# Stepwise mutation of a 71-residue minibinder against a Heliobacteriaceae methyltransferase

Target sequence: MIFADWLPDAYRVLKPGGALYCYTRWDVYPQWHQRIAQLFTVKNCIIWSKNGGGMGDLRGQYSPSHEFLIFTTKGRHILNGKRISDVWPVARDAAAHHVHPTQKPVKLAETIIAKSSNPGDTVLIPFCGSGSDCVAAKKLGRRFIAFDVEQRYIDAAIKRVELVA

Starting binder sequence: MKELIELIKKFIEAGANHFVIDLENPDDIDPEEFKKEIKKELRTNGDKWKEVDILLTTPDGDEEQISIKKN

Here is the predicted structure of the unmutated complex.
Amino acid sequence: MIFADWLPDAYRVLKPGGALYCYTRWDVYPQWHQRIAQLFTVKNCIIWSKNGGGMGDLRGQYSPSHEFLIFTTKGRHILNGKRISDVWPVARDAAAHHVHPTQKPVKLAETIIAKSSNPGDTVLIPFCGSGSDCVAAKKLGRRFIAFDVEQRYIDAAIKRVELVA
Amino acid sequence: MKELIELIKKFIEAGANHFVIDLENPDDIDPEEFKKEIKKELRTNGDKWKEVDILLTTPDGDEEQISIKKN
Repeated sequence: MIFADWLPDAYRVLKPGGALYCYTRWDVYPQWHQRIAQLFTVKNCIIWSKNGGGMGDLRGQYSPSHEFLIFTTKGRHILNGKRISDVWPVARDAAAHHVHPTQKPVKLAETIIAKSSNPGDTVLIPFCGSGSDCVAAKKLGRRFIAFDVEQRYIDAAIKRVELVA
Repeated sequence: MKELIELIKKFIEAGANHFVIDLENPDDIDPEEFKKEIKKELRTNGDKWKEVDILLTTPDGDEEQISIKKN
């Protein structure tokens, strides 16, 4: 699977003790776990529990109501703050479907950034959409490098980030 | 620097939306050098994209946009 050929580059880019969070689904999780574990320490399969069911196969499938985050580390990584469950109830953002099909809720990004980084740290945000993740990073005092292939998304993201005090 | 740019390129090609926390040597990323190198790499090596926009935090805490179009 060429889909994960970036894993060695991610390993090299992370400082010792850094973290990588991989969004995945139940049906591809085994392949992801296997590939990631060759390089990183897999710490959790975090369950993002959504507020409502997705479409899926309306007649042949239970309504899909979760996705996974594979929490992985390069060496020893210490999570910040109070210990929390690896089941995260975070409502999906209905507007994210319209703007960017793979965009995740801001609250999900805030949790990741708060638990795995400190103020002044730099977060890489691939396919940032309209900038919700960038807003989260700035609100939390983190630096970021974000990108997208749709210019209208980055223009919107800049405006939103500039409004953060 | 070269490793980060290669990672960004591979993410763009794969379409992956993943978080990378605590980059190695984050204080050594010079925005002007980064802009120069990533424009060079992406303009000459893009396959399935026509335009990439990068938004980053400058050392002063502001934000800077880098827009890269495939030739």

## The target site and the starting interface

The target is a methyltransferase from Heliobacteriaceae, one of a broad class of enzymes that transfer methyl groups; the sequence may be a single domain. Structures and changes in binding alike were computed, and nothing here was measured.

The site combines two exposed strands, target residues 18–23 and 143–148, with nearby helices and loops. Much of it is greasy: Trp6, Ala10, Val13, Leu20, Leu124, Pro126, Phe127, Phe147, Ile154 and Ile158. Charge is scattered around this surface, with Asp9, Asp121 and Glu150 on the acidic side and Lys15, Lys138 and Arg143 on the basic side.

In the starting model, the binder's first helix lay against Trp6, Asp9 and Leu124, with Lys10 in a salt bridge to Asp9. Its first strand, around Phe19 to Ile21, ran beside target residues 19–21 and 122–125. Its second strand, residues 51–57, made backbone hydrogen bonds to Phe144, Ala146 and Asp148. On the third strand, Glu63 formed a salt bridge with Lys138. This design was the first incumbent.

## Step 1: glutamate 6 to proline, glutamate 51 to aspartate, isoleucine 54 to valine

With glutamate 6 to proline, glutamate 51 to aspartate and isoleucine 54 to valine, predicted binding was essentially unchanged, and the starting design remained the incumbent. Binder residue 6 sat at the margin of target Asp9 before and after. Glu51 had rested on Gln151, whereas Asp51 only grazed Val149. Ile54 had packed against Phe147; Val54 made lighter contact with Ile145, Ala146 and Phe147. Valine is nearly as greasy as isoleucine, which may be why so little was lost there.

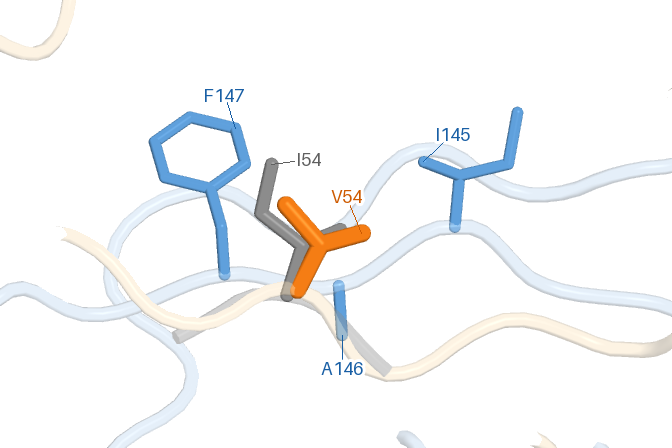
Close-up of isoleucine 54 to valine near target residues Ile145, Ala146 and Phe147, with the old side chain in gray, the new one in orange and the target's residues in blue. Here and below, any dashes link polar atoms that lie close in one sampled model; the text counts only contacts that most of the models share.

## Step 2: glutamate 6 to lysine, lysine 10 to leucine, phenylalanine 34 to glutamate

Glutamate 6 to lysine, lysine 10 to leucine and phenylalanine 34 to glutamate together were predicted to impair binding severely, so the incumbent stood. The model gave no reliable placement for this variant, leaving only the old contacts to reason from. Lys10 had packed on Trp6 and Asp9 and paired its positive charge with Asp9; leucine cannot make that salt bridge, a likely part of the loss. Glu6 and Phe34 had each made only marginal contact, with Asp9 and Ile145 respectively. The three effects cannot be separated.

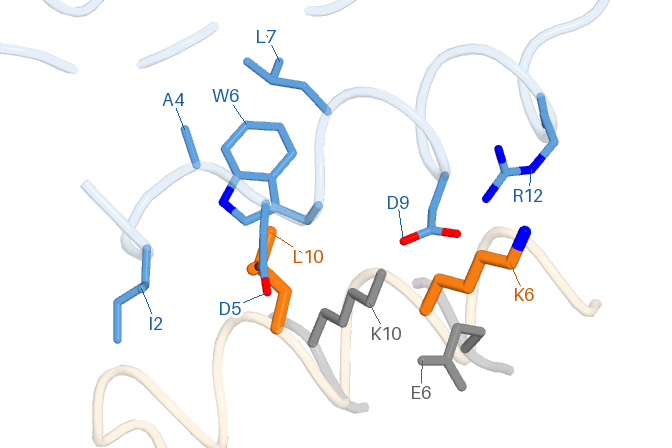
Close-up of lysine 10 to leucine and glutamate 6 to lysine, with the variant laid onto the earlier design's pose, near target residues Asp5, Trp6 and Asp9.

## Step 3: isoleucine 12 to leucine, tryptophan 49 to tyrosine, leucine 56 to glutamate

Isoleucine 12 to leucine, tryptophan 49 to tyrosine and leucine 56 to glutamate came out ahead in the prediction, and all three were carried into a new incumbent. On the first helix, Ile12 had packed on Phe147; Leu12 reached both Phe127 and Phe147. In the loop before the second strand, Trp49 had no steady contact, while Tyr49 packed on Phe127 and Val149. Residue 56 touched Ile145 either way. The added nonpolar contact around Phe127 probably helped, though the mutations were not tested apart.

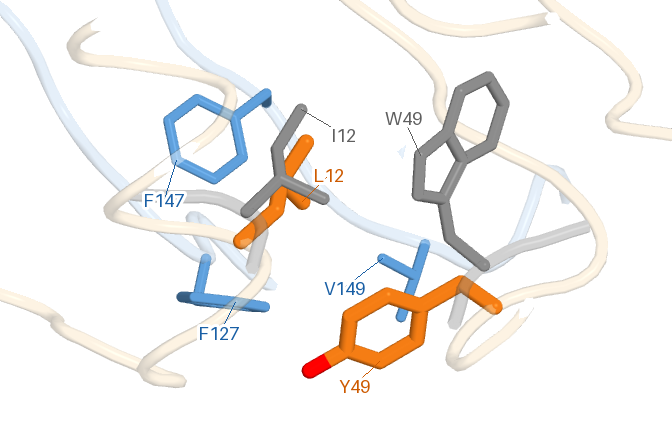
Close-up of isoleucine 12 to leucine and tryptophan 49 to tyrosine near target residues Phe127, Phe147 and Val149.

## Step 4: isoleucine 21 to methionine, aspartate 22 to isoleucine

Isoleucine 21 to methionine with aspartate 22 to isoleucine left computed binding about level, and the incumbent was kept. The contacts nevertheless moved by one residue along the first strand. Met21 took up Leu14, Leu20 and Leu124, with a backbone hydrogen bond to Leu124 like the one Val20 had made at the start. Ile22 took over Ala19, Ser116 and Ser117 from Ile21. Asp22 had sat near the like charge of Asp121, and its backbone bonds to Lys15 and Thr122 disappeared. Gains and losses may simply have offset each other, since three first-helix residues also lost Leu124.

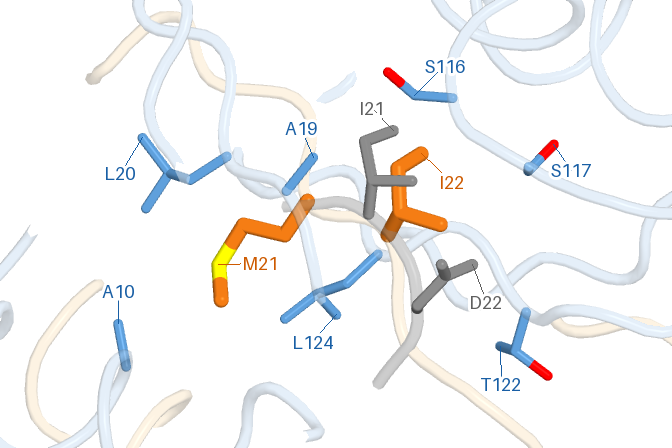
Close-up of aspartate 22 to isoleucine and isoleucine 21 to methionine near target residues Ala19, Leu20, Ser116, Ser117 and Leu124.

## Step 5: phenylalanine 11 to leucine, histidine 18 to valine

Predicted binding was improved by phenylalanine 11 to leucine and histidine 18 to valine, and both entered the new incumbent. Leu11 kept only Trp6 from a set that had included Leu124, Pro126 and Phe147. At the start of the first strand, His18 had packed on Trp6, Cys22, Tyr23 and Trp32, and its side chain had hydrogen-bonded to the backbone of Tyr23. Val18 gave up that bond and packed on Trp6, Leu20, Cys22 and Pro126. A small nonpolar side chain plausibly suits this greasy patch better, but the pair was not split.

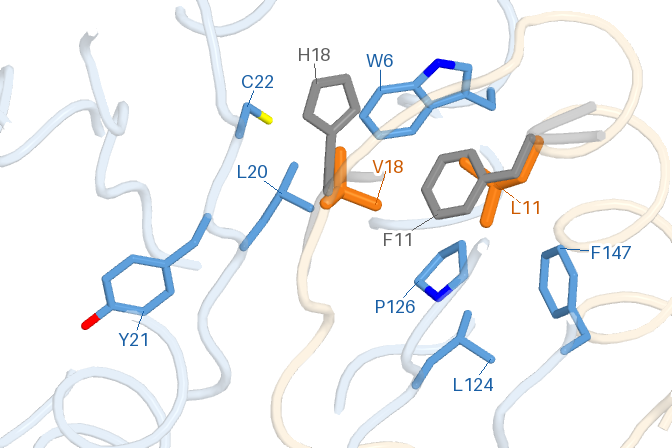
Close-up of histidine 18 to valine and phenylalanine 11 to leucine near target residues Trp6, Leu20, Cys22 and Pro126.

## Step 6: leucine 55 to phenylalanine, threonine 57 to tyrosine

Leucine 55 to phenylalanine and threonine 57 to tyrosine, both on the second strand, sent computed binding down steeply; neither was kept. Phe55 retained Phe144, Ile154, Ile158 and the backbone pairing with Ala146, and added Val161. The clearer loss was at 57. Thr57 had packed on Arg143 and Phe144, and its side chain had hydrogen-bonded to the backbone of Phe144. Tyr57 lost that bond and the Arg143 contact, picking up Lys138 instead. The lost polar contact may have contributed, alongside the greater bulk at both positions.

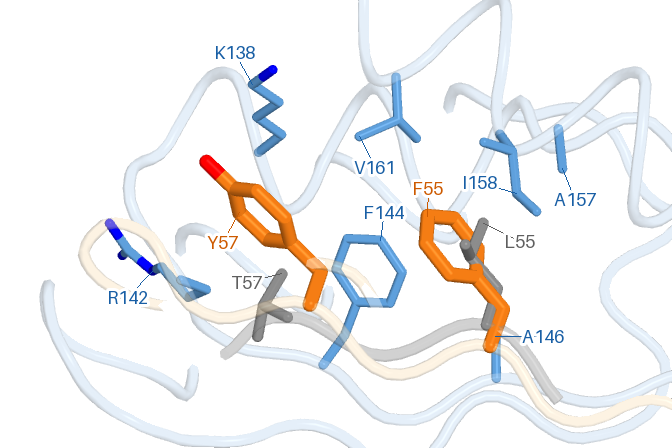
Close-up of leucine 55 to phenylalanine and threonine 57 to tyrosine near target residues Lys138, Phe144, Ala146, Ile158 and Val161.

## Step 7: glycine 15 to threonine, valine 18 to alanine, proline 59 to tyrosine

Glycine 15 to threonine, valine 18 to alanine and proline 59 to tyrosine were together expected to hurt binding badly, and the incumbent did not change. Val18 had covered Trp6, Leu20, Cys22 and Pro126; Ala18 held only Cys22. That shrinkage in nonpolar contact is a reasonable partial cause. Thr15 gained Phe127, which Tyr49 lost, while Tyr59 found nothing beyond light contact with Gly120 and Gly141. The share owed to each mutation is unknown.

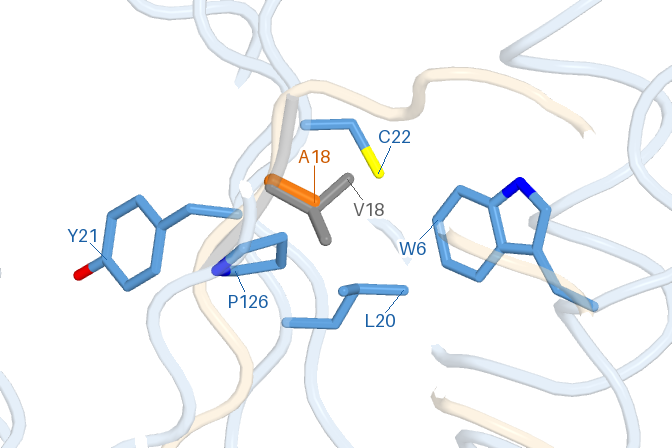
Close-up of valine 18 to alanine near target residues Trp6, Leu20, Cys22 and Pro126.

## Step 8: tyrosine 49 to phenylalanine, proline 59 to tryptophan

Tyrosine 49 to phenylalanine and proline 59 to tryptophan fell far behind in the prediction, and the incumbent was retained. No dependable placement came with this variant. Tyr49 had packed on Phe127 and Val149, and Pro59 had lain at the edge of Arg143. Phenylalanine differs from tyrosine only by a hydroxyl, for which no hydrogen bond to the target had been seen, so the contacts do not explain the size of the drop.

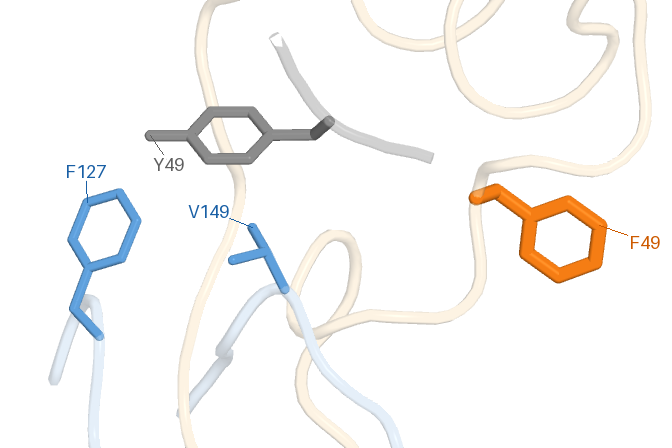
Close-up of tyrosine 49 to phenylalanine, with the variant laid onto the earlier design's pose, near target residues Phe127 and Val149.

## Step 9: glutamate 41 to tyrosine, aspartate 53 to phenylalanine, glutamine 65 to leucine

Computed binding went up with glutamate 41 to tyrosine, aspartate 53 to phenylalanine and glutamine 65 to leucine, and the trio became part of the incumbent. Asp53 had packed on Gln151 and Ile154, with a side-chain hydrogen bond to the backbone of Gln151. Phe53 lost that bond but covered Val149, Glu150, Gln151 and Ile154, keeping the backbone pairing with Asp148. On the third strand, Gln65 gave up Ile154 and a hydrogen bond to Asp155; Leu65 packed on Ile158. Residue 41 had no steady contact either way. The broader nonpolar cover from Phe53 is a likely contributor.

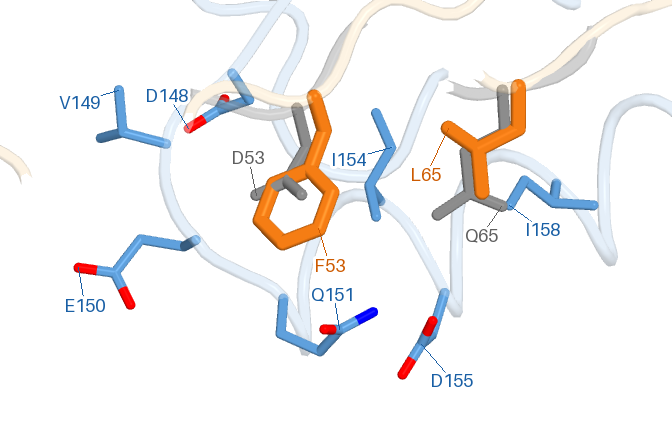
Close-up of aspartate 53 to phenylalanine and glutamine 65 to leucine near target residues Val149, Glu150, Gln151, Ile154 and Ile158.

## Step 10: asparagine 25 to aspartate, proline 26 to alanine, glutamate 56 to isoleucine

Asparagine 25 to aspartate, proline 26 to alanine and glutamate 56 to isoleucine made no real difference to predicted binding, and the incumbent carried on. Residue 25 lacked steady contact in both versions. Proline and alanine at 26 each packed on Thr122, and glutamate and isoleucine at 56 each packed on Ile145. With the main contacts at these positions preserved, a level result is unsurprising.

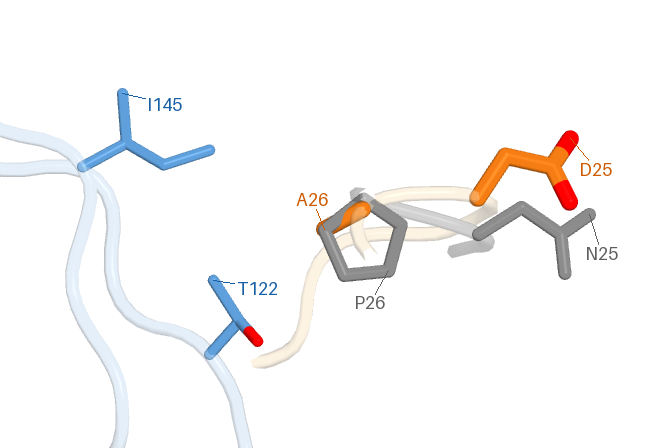
Close-up of proline 26 to alanine and asparagine 25 to aspartate near target residues Thr122 and Ile145.

## Step 11: leucine 11 to valine, aspartate 22 to asparagine, glutamate 56 to lysine

Leucine 11 to valine, aspartate 22 to asparagine and glutamate 56 to lysine came out behind in the prediction, so none was adopted. Val11 still packed on Trp6 and Pro126, and Lys56 still met Ile145. The change was plainer at 22: Asp22 had formed a salt bridge with Lys15 while sitting near the like charge of Asp121. Asn22 kept the backbone bonds to Lys15 and Thr122 and gained a hydrogen bond to Asp121, but lacked the charge for the salt bridge. That loss may have mattered, though the mutations came together.

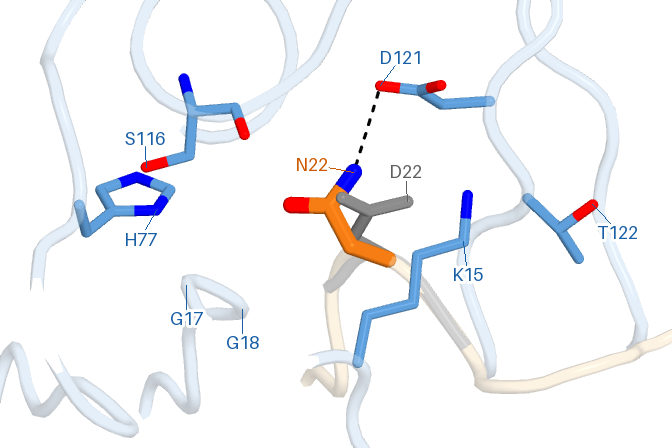
Close-up of aspartate 22 to asparagine near target residues Lys15, Asp121 and Thr122.

## Step 12: valine 20 to alanine, isoleucine 21 to valine, glutamate 24 to aspartate

For valine 20 to alanine, isoleucine 21 to valine and glutamate 24 to aspartate, predicted binding was unchanged within doubt, and the incumbent held. Ala20 lost Leu14 but kept Leu124, including the backbone bond. Val21 let go of Ala19's side, Tyr21 and Ser117, yet still packed on Ser116 and Val123 and kept its backbone bond to Ala19. Asp24 reproduced Glu24's contacts with Val13 and Lys15. The retained backbone bonds may have cushioned the trimming.

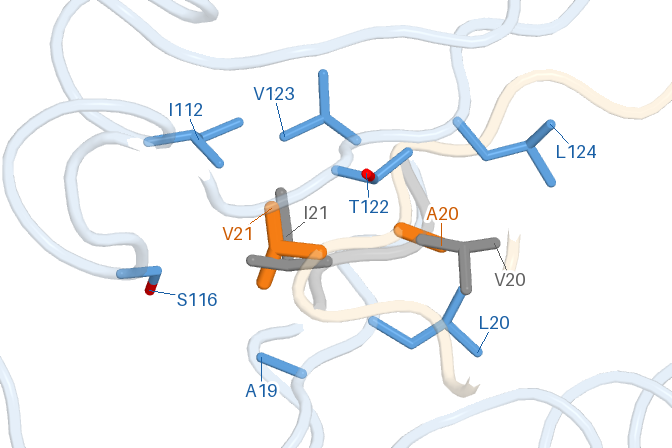
Close-up of isoleucine 21 to valine and valine 20 to alanine near target residues Ala19, Ser116, Val123 and Leu124.

## Step 13: leucine 11 to isoleucine, phenylalanine 19 to tyrosine, isoleucine 54 to glutamate

Leucine 11 to isoleucine, phenylalanine 19 to tyrosine and isoleucine 54 to glutamate were predicted to impair binding by a wide margin, and the incumbent stayed. Again the variant had no trustworthy placement. Phe19 had packed on Tyr23, Ala109, Ile112, Ile125 and Asp133, and Ile54 had lightly touched Ile145, Ala146 and Phe147. Adding a polar hydroxyl at 19 and a charge at 54, both near greasy residues, could each be costly; which dominated is unresolved.

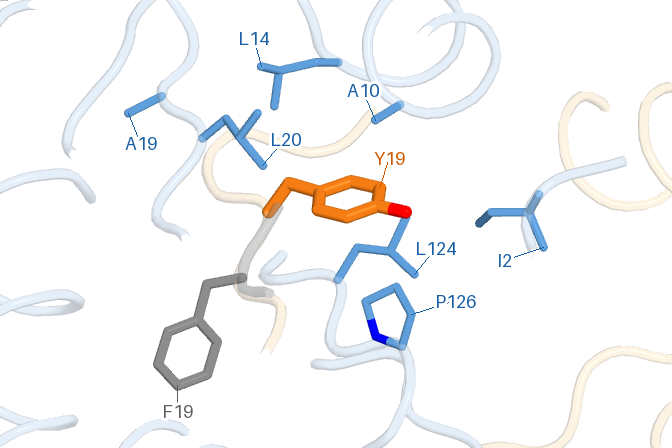
Close-up of phenylalanine 19 to tyrosine, drawn with target residues including Ala10, Leu14, Leu20 and Leu124.

## Step 14: phenylalanine 53 to asparagine, leucine 55 to valine, threonine 57 to isoleucine

Phenylalanine 53 to asparagine, leucine 55 to valine and threonine 57 to isoleucine reduced predicted binding, and the incumbent survived. Asn53 lost Val149 and Glu150 while keeping Gln151, Ile154 and the backbone bond to Asp148. Val55 exchanged Ile158 for Ile154. Ile57 still packed on Arg143 and Phe144 but could not make threonine's side-chain bond to the Phe144 backbone. Less nonpolar cover at 53 is one plausible cause among several.

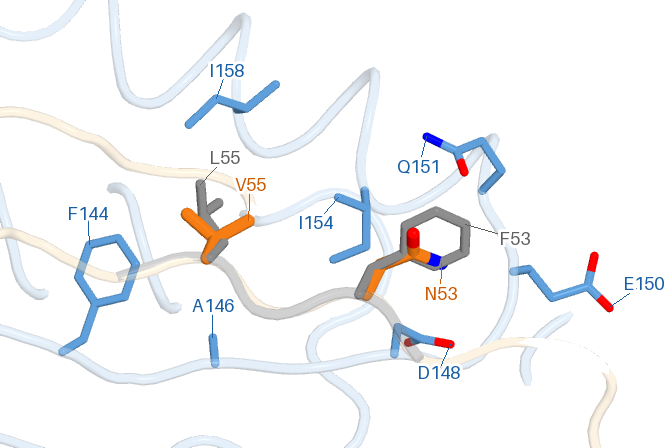
Close-up of phenylalanine 53 to asparagine and leucine 55 to valine near target residues Phe144, Ala146, Gln151, Ile154 and Ile158.

## Step 15: glutamate 13 to tryptophan, asparagine 17 to phenylalanine, isoleucine 54 to phenylalanine

Glutamate 13 to tryptophan, asparagine 17 to phenylalanine and isoleucine 54 to phenylalanine gave computed binding on a par with the incumbent, which was not replaced. Residue 13 made no steady contact before or after. Phe17 kept the backbone bond to Tyr23 while its side chain packed on His100, Thr102 and Phe127. Phe54 packed on Phe147. Leu12, however, lost Phe127, so some of the new contact may only have replaced old contact.

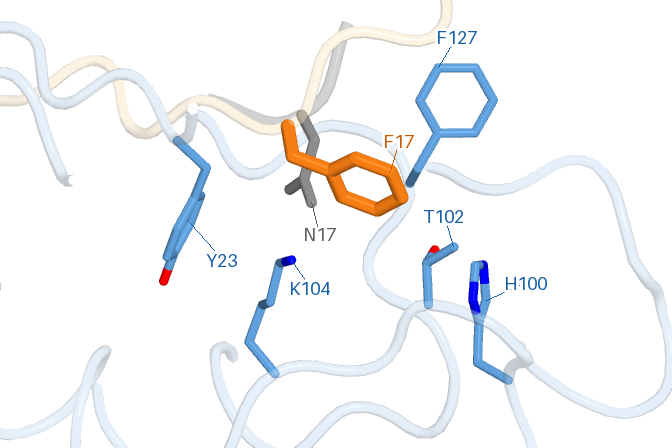
Close-up of asparagine 17 to phenylalanine near target residues Tyr23, His100, Thr102 and Phe127.

## Step 16: phenylalanine 19 to leucine, valine 20 to tyrosine, phenylalanine 53 to asparagine

Phenylalanine 19 to leucine, valine 20 to tyrosine and phenylalanine 53 to asparagine were expected to hurt binding, and the incumbent was left intact. Leu19 lost Tyr23 and Ala109 but gained Val123. Tyr20 spread over Trp6, Ala10, Leu14, Leu20, Leu124 and Pro126, yet Leu7 and Ile8 lost Leu124. Asn53 packed only on Ile154, though its backbone bond to Asp148 remained. The reduced nonpolar cover at 19 and 53 may have outweighed the gains at 20.

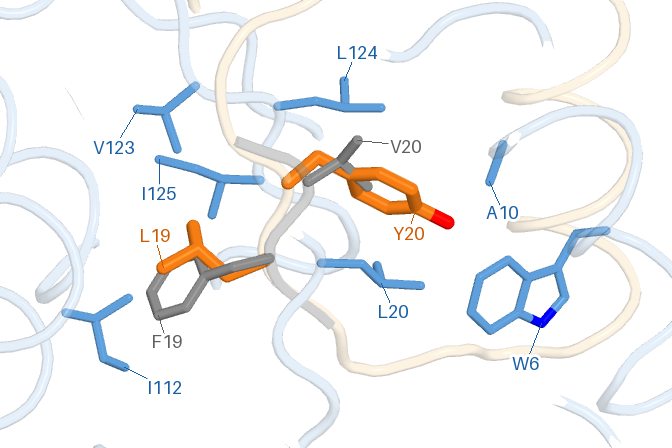
Close-up of phenylalanine 19 to leucine and valine 20 to tyrosine near target residues Trp6, Ala10, Leu20, Ile112, Val123 and Leu124.

## The final design

The best design overall was the incumbent set at step 9, with a large predicted improvement over the start. It carries the mutations from steps 3, 5 and 9.

Final binder sequence: MKELIELIKKLLEAGANVFVIDLENPDDIDPEEFKKEIKKYLRTNGDKYKEVFILETTPDGDEELISIKKN

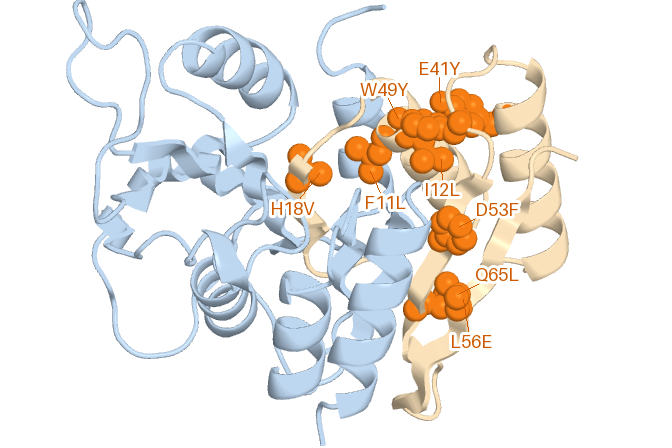
The whole final complex, with the target in pale blue, the binder in pale orange and the side chains that differ from the start as orange spheres.

## What this target wants from a binder

The predictions favor nonpolar side chains over the greasy surface, fitted by size. On the binder, leucine at 11 and valine at 18 suit the area around Trp6 and Pro126, and phenylalanine at 19 suits the pocket-lining residues Ile112 and Ile125. Leucine at 12 and tyrosine at 49 serve Phe127. Phenylalanine at 53 has the steadiest support: its arrival accompanied a gain, and both groups replacing it with asparagine lost ground. All of these mutations were tested in company, so their individual worth remains uncertain.

On the second strand, leucine at 55 and threonine at 57 are favored; every group that altered them did worse. Lysine at 10, facing Asp9, and aspartate at 22, facing Lys15, are worth keeping for their charge, although isoleucine at 22 was tolerated when the neighboring contacts shifted. Positions 20 and 21 accept modest nonpolar changes, and 56 accepts either glutamate or isoleucine.

The predictions advise against losing the charge at 10, shrinking 18 to alanine, or placing a charge at 54, where valine and phenylalanine were tolerated. Large aromatics at 59 also look risky, having appeared in two badly failing groups, but neither group isolates them.